Varying a nanobody against a ketosteroid isomerase-related protein

The target is a ketosteroid isomerase-related protein from the Terrabacteria group: MTKNQEFFQKVNEAFASGDVDFLMENLAEDIQWEMVGNQKIQGKESVMEMLEPMRGVTLKDYVTNNIITHGNVAVIEGKMTVPDDGKDKTYAFCDIYKLHKFKNGKIKELTAFLIEVDEA

The starting nanobody, numbered sequentially along its chain, is: EVQLVESGGGVVQPGGSLRLSCAASGFFGGGYNMSWVRQAPGKGPEWVSRIFPGGLTTLYADSVKGRFTISRDNSKNTLYLQMNSLRPEDTALYYCARDRLIGWIVKSDVSSQGTLVTVSS

Computed backbone of the complex, before any changes:
């Protein structure tokens, strides 16, 4: 696993466990975070403000299928299950990351695709 | 005991204004992402606006930008939606919600029952 693949594995694990501190320390100051079909968030302060309520929230059955890296760009796809009103819902995700530089970069862009899938 | 209770709906003419209020009890609203959602007759829910826990970031659906303003008063634990330049297509049941971001998913885990806003001549 390359250094950037190891980094993005840690980023995904931080999302899965609600490790907001790890996520926040690895965002570029000018990050753009888009949840496709939902909203776009500009700037590290706004992203940190949005993320705080997820602190310590753990996702069920988090599975990363692929981590694809090329230069300063990465794609991570997989599935996860979250509780919803007394039943679990499964989502497929495909997230595109762009680092502000190739080596030891911070996340400058995140484009997240989430699709609910019927697993029950 | 966690509750959201909204008020301020009614009938208004096109071009008019209304201010909706949403009082939170059983939790501190300023610690959460909070939103306004509307549902027009015969349609699915449409997200209208969101305010982040720190209160610095506000977001709006394109259909309401420049006309609606979300705000909160943390001393009253109350969320507001100021609706200006109202149009007939703004007619809907409006409710407020407490949102959670779990992983990459925005999910409302508490919502109010809704207040009807009717914009008609």
């Amino acid at each position: 696993m390359t250094k950037n693949q190891e980094f993005f594995q840690k980023v995904n694990e931080a999302f899965a466990s609600g490790d907001v501190d790890f996520l926040m320390e690895n965002l570029a100051e000018d990050i753009q975070w888009e949840m496709v079909g939902n909203q776009k968030i500009q700037g590290k302060e706004s992203v940190m403000e949005m993320l705080e309520p997820m602190r310590g929230v753990t996702l069920k059955d988090y599975v990363t299928n692929n981590i694809i890296t090329h230069g300063n760009v990465a794609v991570i796809e997989g599935k996860m299950t979250v509780p919803d009103d007394g039943k679990d819902k499964t989502y497929a995700f495909c997230d595109i990351y762009k680092l502000h530089k190739f080596k030891n970069g911070k996340i400058k862009e995140l484009t997240a695709f989430l699709i609910e899938v019927d697993e029950a | 005991e966690v509750q959201l209770v909204e008020s301020g709906g009614g009938v208004v003419q096109p071009g008019g204004s209304l201010r909706l209020s949403c009082a939170a009890s059983g939790f501190f609203g300023g610690g959460y992402n909070m939103s306004w959602v509307r549902q027009a007759p015969g349609k699915g829910p449409e997200w209208v606006s969101r305010i982040f826990p720190g209160g610095l970031t506000t977001l709006y659906a394109d259909s309401v930008k420049g006309r609606f303003t979300i705000s909160r008063d943390n001393s009253k634990n109350t969320l507001y939606l100021q609706m200006n330049s109202l149009r007939p297509e703004d007619t809907a049941l409006y409710y407020c919600a407490r949102d959670r971001l779990i992983g990459w998913i925005v999910k409302s885990d508490v919502s109010s029952q809704g207040t009807l806003v009717t914009v008609s001549s």

Every structure and every effect on binding here is a computational prediction, not a measurement.

Does Arg50Tyr impair the nanobody's binding to the target? Result: Yes, predicted binding is severely impaired. Arg50 hydrogen-bonds to target Asn38 and Gln39, and with a tyrosine ring replacing that flexible side chain, the binder has no reliable placement.

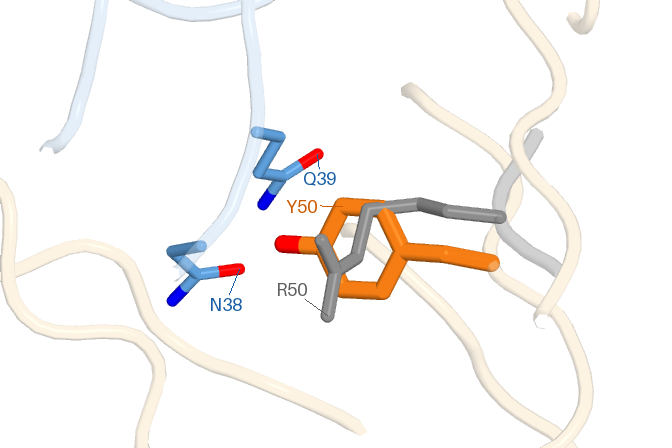
Arg50Tyr beside target Asn38 and Gln39, with the old side chain gray, the new one orange and target residues blue. These views use one predicted model apiece and draw its polar contacts as dashes; the text counts only contacts that most of the models share.

If we swap in Arg50His, does the binder hold on any differently? Result: Yes, it is predicted to lose much of its hold. The smaller ring also leaves the complex uncertain, suggesting that rings fit poorly beside target Asn38 and Gln39.

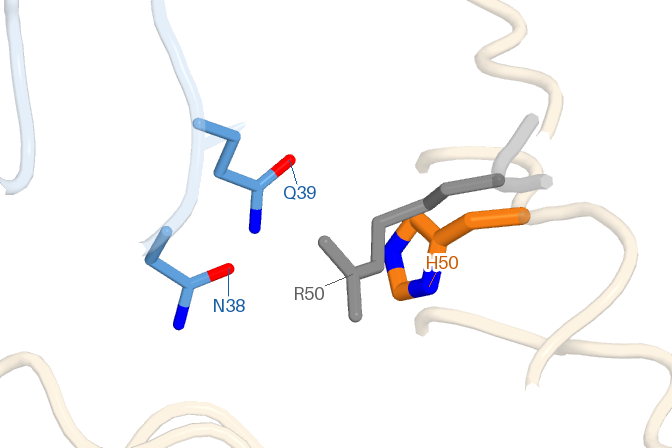
Arg50His beside target Asn38 and Gln39.

Compared with the reference, still the starting design, does Trp104His improve binding? Result: No, predicted binding is on a par. Like tryptophan, histidine meets target Phe15 and Trp33 and hydrogen-bonds to Asp95. It trades target Ala112 for Phe93 and adds a hydrogen bond to Tyr62, while binder Leu101 reaches target Leu51. The edit is not kept.

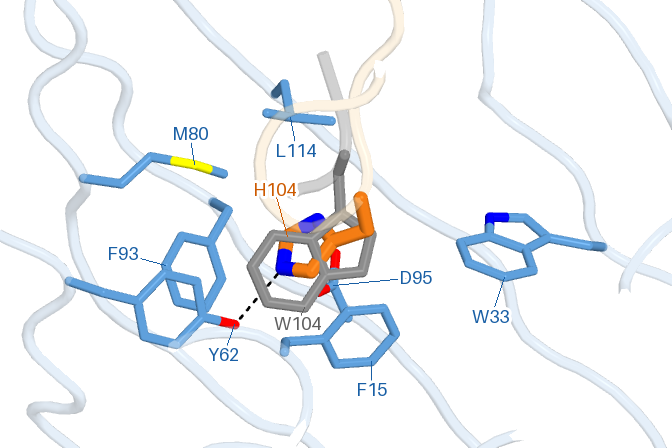
Trp104His among target Phe15, Trp33, Tyr62, Phe93 and Asp95.

Does Ile102Val make this a weaker binder? Result: Yes, it is predicted to be weaker. Ile102 rests against target Val82, and the valine version cannot be placed with confidence. Isoleucine's extra carbon may be needed to reach this hydrophobic patch.

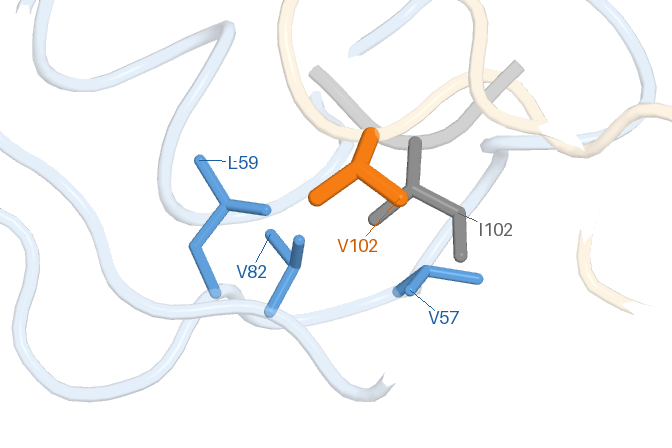
Ile102Val near target Val57, Leu59 and Val82.

Does Gly103Val impair binding? Result: Yes, modelled binding is impaired. Gly103 only grazes target Phe15, yet valine leaves the binding pose uncertain. The loop may need glycine's small size or backbone freedom.

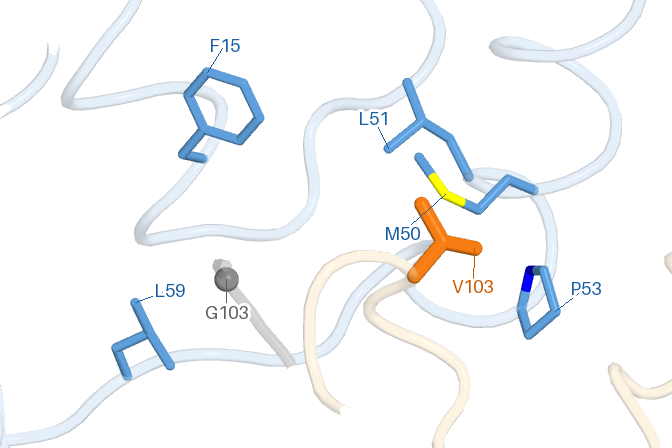
Gly103Val laid onto the earlier design's pose, near target Phe15, Met50 and Leu51.

With Phe52Tyr swapped in, does the binder's hold change? Result: Yes, it loses hold in the prediction. Phe52 nestles against target Ile41, Ser46, Glu49 and Met50, whereas tyrosine yields no dependable complex. Its added hydroxyl may be hard to accommodate there.

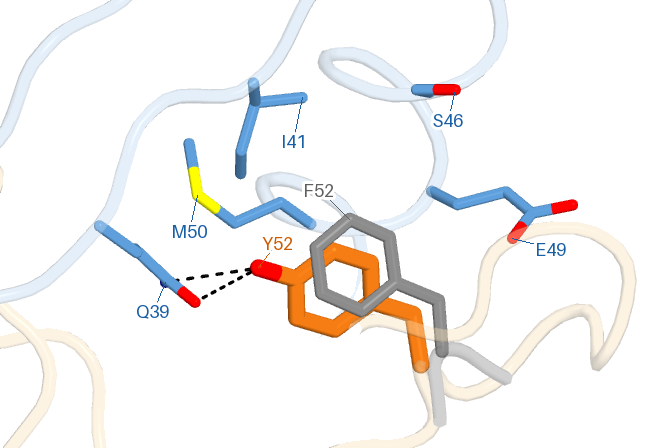
Phe52Tyr among target Ile41, Ser46, Glu49 and Met50.

Does Leu101Ile improve on the reference? Result: No, computed binding is about level, so leucine stays. Isoleucine keeps the contact with target Met50 and adds Leu51 and Met54. Binder Asn33 gains a hydrogen bond to the target's Met50 backbone and binder Ile102 reaches target Met80, while binder Thr57 stops packing against target Ser46. More contacts need not mean a better design.

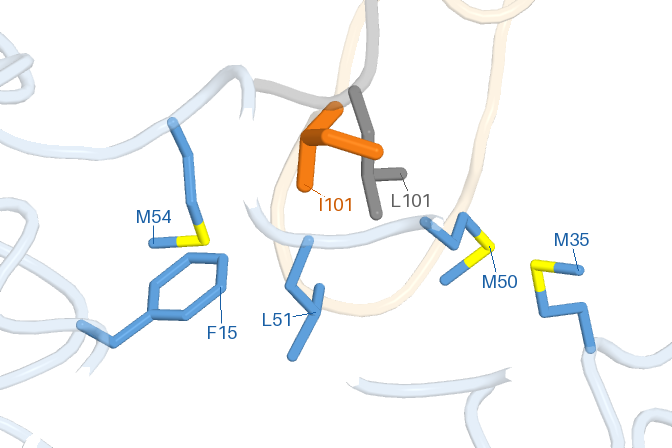
Leu101Ile beside target Met50, Leu51 and Met54.

Is the binder weaker with Leu59Phe? Result: Yes, weaker binding is predicted. Binder Leu59 lies against target Gln39, and phenylalanine leaves the docking in doubt, perhaps because its ring is too bulky for that spot.

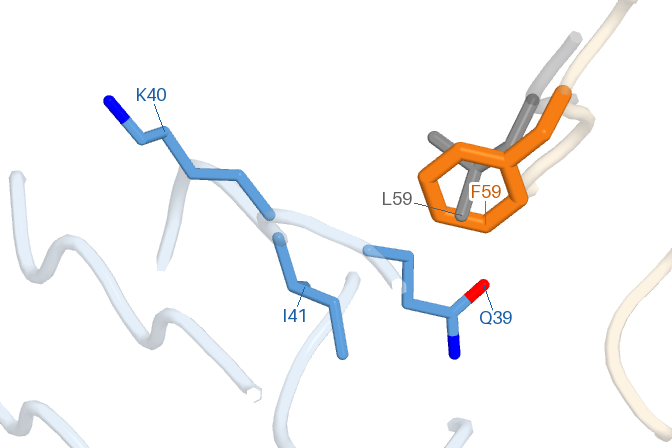
Leu59Phe near target Gln39, Lys40 and Ile41.

Does Gly103Leu harm binding? Result: Yes, predicted binding suffers. Glycine's light touch on target Phe15 again gives way to an uncertain complex. As with valine, a lack of room or of loop flexibility is a plausible cause.

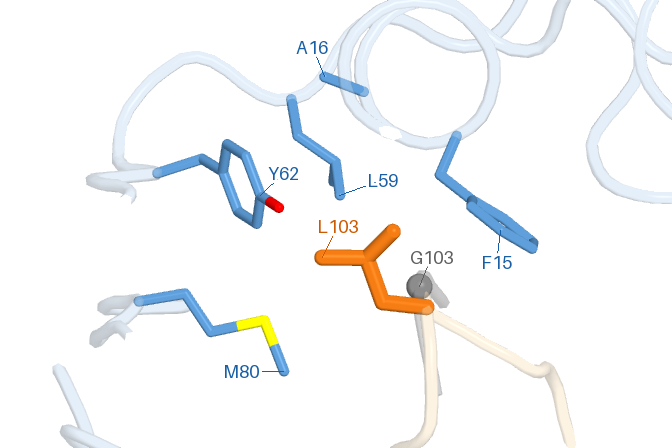
Gly103Leu near target Phe15, Ala16, Tyr62 and Met80.

If we swap in Leu101Tyr, is the grip any different? Result: Yes, the modelled grip loosens. Leucine touches target Met50, but no convincing arrangement emerges with tyrosine. Since isoleucine is tolerated, this site seems to prefer a medium aliphatic side chain to a large polar ring.

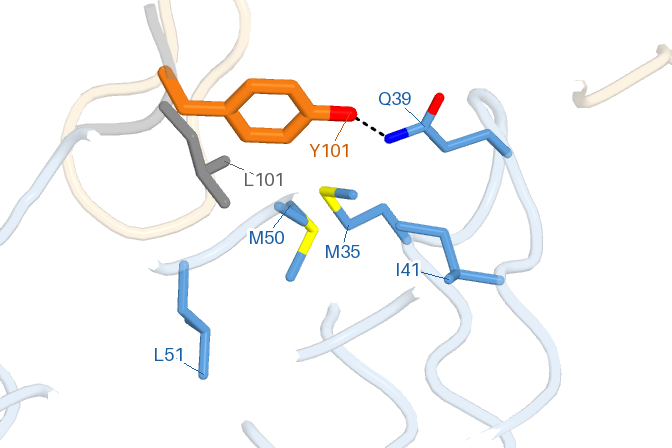
Leu101Tyr near target Met35, Ile41, Met50 and Leu51.

Set against the reference, does Trp104Met bind better? Result: Yes, predicted binding improves, and this becomes the reference. Methionine keeps tryptophan's packing against target Phe15, Trp33, Asp95 and Ala112 and adds Leu110. The hydrogen bond to target Asp95 goes, and one forms from the binder's backbone to target Trp33. A flexible chain may settle into this largely hydrophobic pocket better than the rings of tryptophan or histidine.

Elsewhere, binder Ile102 meets target Met80, binder Ile105 meets target Phe113, and binder Asn33 hydrogen-bonds to the target's Met50 backbone. Binder Leu59 loses touch with target Gln39.

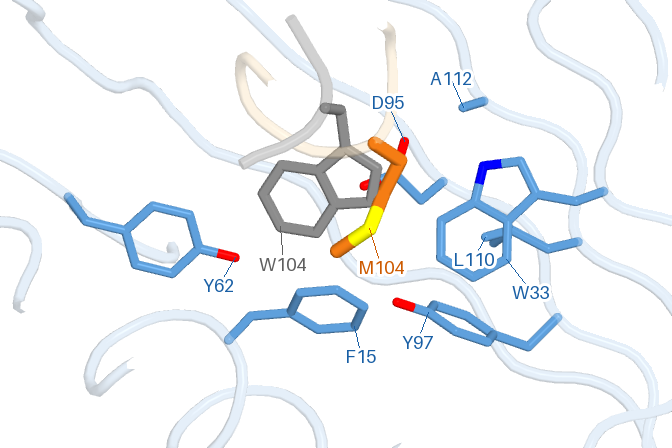
Trp104Met among target Phe15, Trp33, Asp95, Leu110 and Ala112.

Does Arg50Ser weaken this new reference? Result: Not weaker, just equivalent in the prediction, so arginine stays. Serine keeps the hydrogen bond to target Gln39 but not Asn38, and binder Asn33 loses its bond to target Met50. With Met104 present, neither length nor charge seems essential here, so the earlier tyrosine and histidine losses may reflect ring shape.

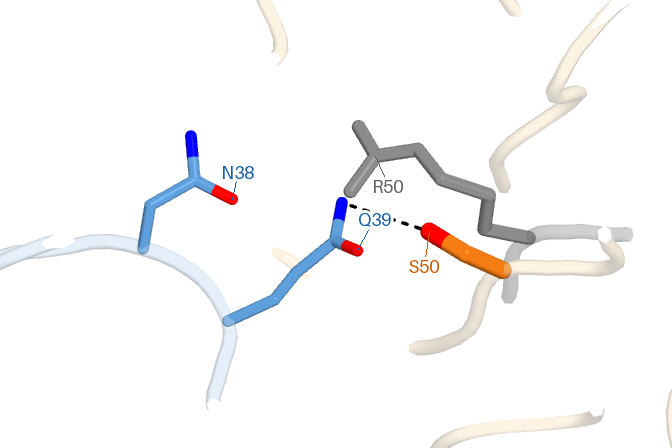
Arg50Ser beside target Asn38 and Gln39.

Does Asn33Thr impair binding? Result: No, it improves computed binding and joins Met104 in the reference. Asparagine's hydrogen bond to the target's Met50 backbone disappears, and threonine makes no lasting contact with the target. Binder Leu59 regains target Gln39, but the contacts do not clearly explain the gain at this step.

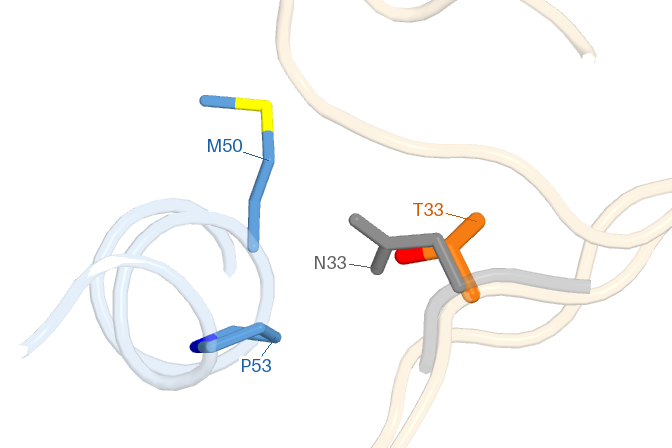
Asn33Thr near target Met50 and Pro53.

With Gly55Glu in place, does the binder hold on differently? Result: Yes, its predicted hold weakens. Both residues only brush target Glu49, while binder Phe52 loses contact with target Ser46. Repulsion between the glutamates, or strain in a turn that suits glycine, could be responsible.

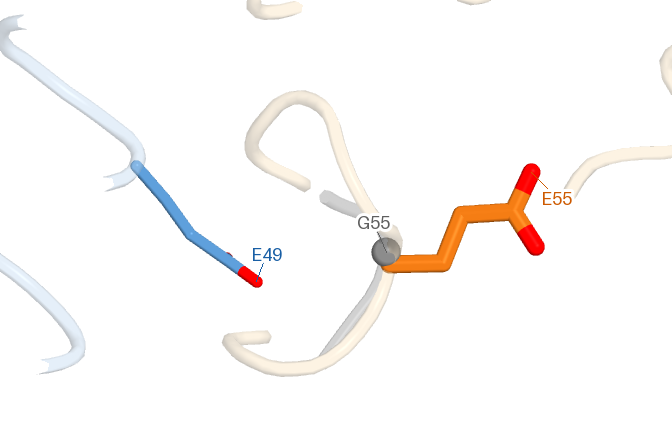
Gly55Glu beside target Glu49.

Compared with the reference, does Thr57Lys improve binding? Result: No, predicted binding declines. Threonine hydrogen-bonds to target Ser46 and Glu49; lysine instead lies along target Glu45 and Glu49, forming a salt bridge with Glu45. Binder Arg50 gains target Met50 but loses its bond to Asn38, binder Leu101 gains target Trp33, and binder Phe52 loses target Ile41 and Ser46. The salt bridge apparently cannot repay this disruption.

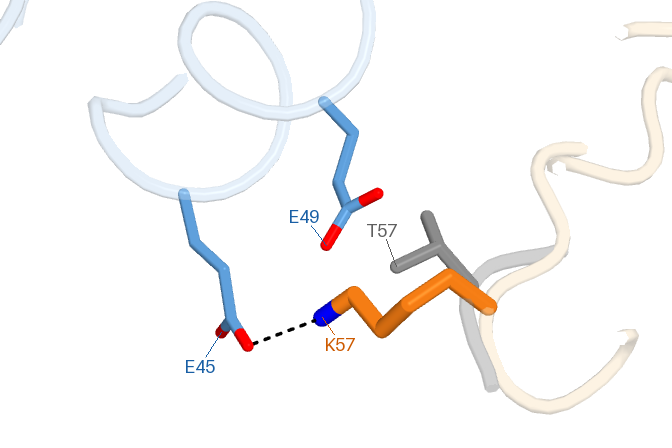
Thr57Lys beside target Glu45 and Glu49, with the old binder laid onto the new pose.

Does Val106Leu make a weaker binder? Result: Not weaker; it is predicted to be stronger, in fact, and the edit is kept. Leucine retains valine's packing against target Met35 and Met50 and its backbone hydrogen bond to Asn38, while binder Lys107 now reaches target Leu114. The longer side chain may fill the space by the methionines more snugly.

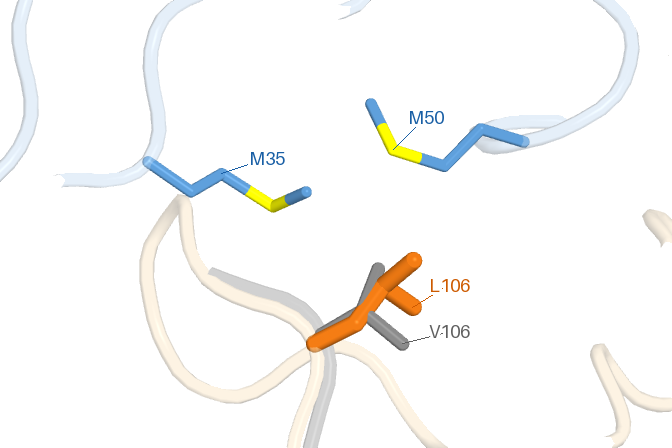
Val106Leu beside target Met35 and Met50.

The best design overall carries Asn33Thr + Trp104Met + Val106Leu, has a confidently modelled interface, and is predicted to bind far better than the start: EVQLVESGGGVVQPGGSLRLSCAASGFFGGGYTMSWVRQAPGKGPEWVSRIFPGGLTTLYADSVKGRFTISRDNSKNTLYLQMNSLRPEDTALYYCARDRLIGMILKSDVSSQGTLVTVSS

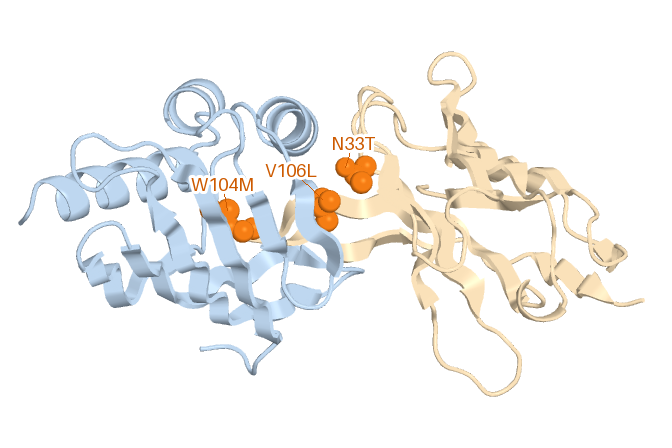
The final complex, with the target pale blue, the binder pale orange and side chains that differ from the start as orange spheres.

Against this target, the predictions favor a hydrophobic binder loop: Ile102 against target Met80 and Val82, a flexible Met104 in the pocket by target Phe15 and Trp33, Ile105 along target Ala112 to Leu114, and Leu106 against target Met35 and Met50. Binder position 101 accepts leucine or isoleucine, and 103 does best as glycine.

They also favor a close fit to the target helix bearing Ser46 and Glu49, using the binder's Phe52 for packing and its Thr57 and backbone at 54 to 56 for hydrogen bonds. Arginine or serine at binder position 50 can bond to target Gln39, and threonine is preferred to asparagine at binder position 33. The binder edits they disfavor are rings at 50, 59 or 101, a hydroxyl on Phe52, a shorter side chain at 102, glutamate at 55, lysine at 57 and added bulk at 103.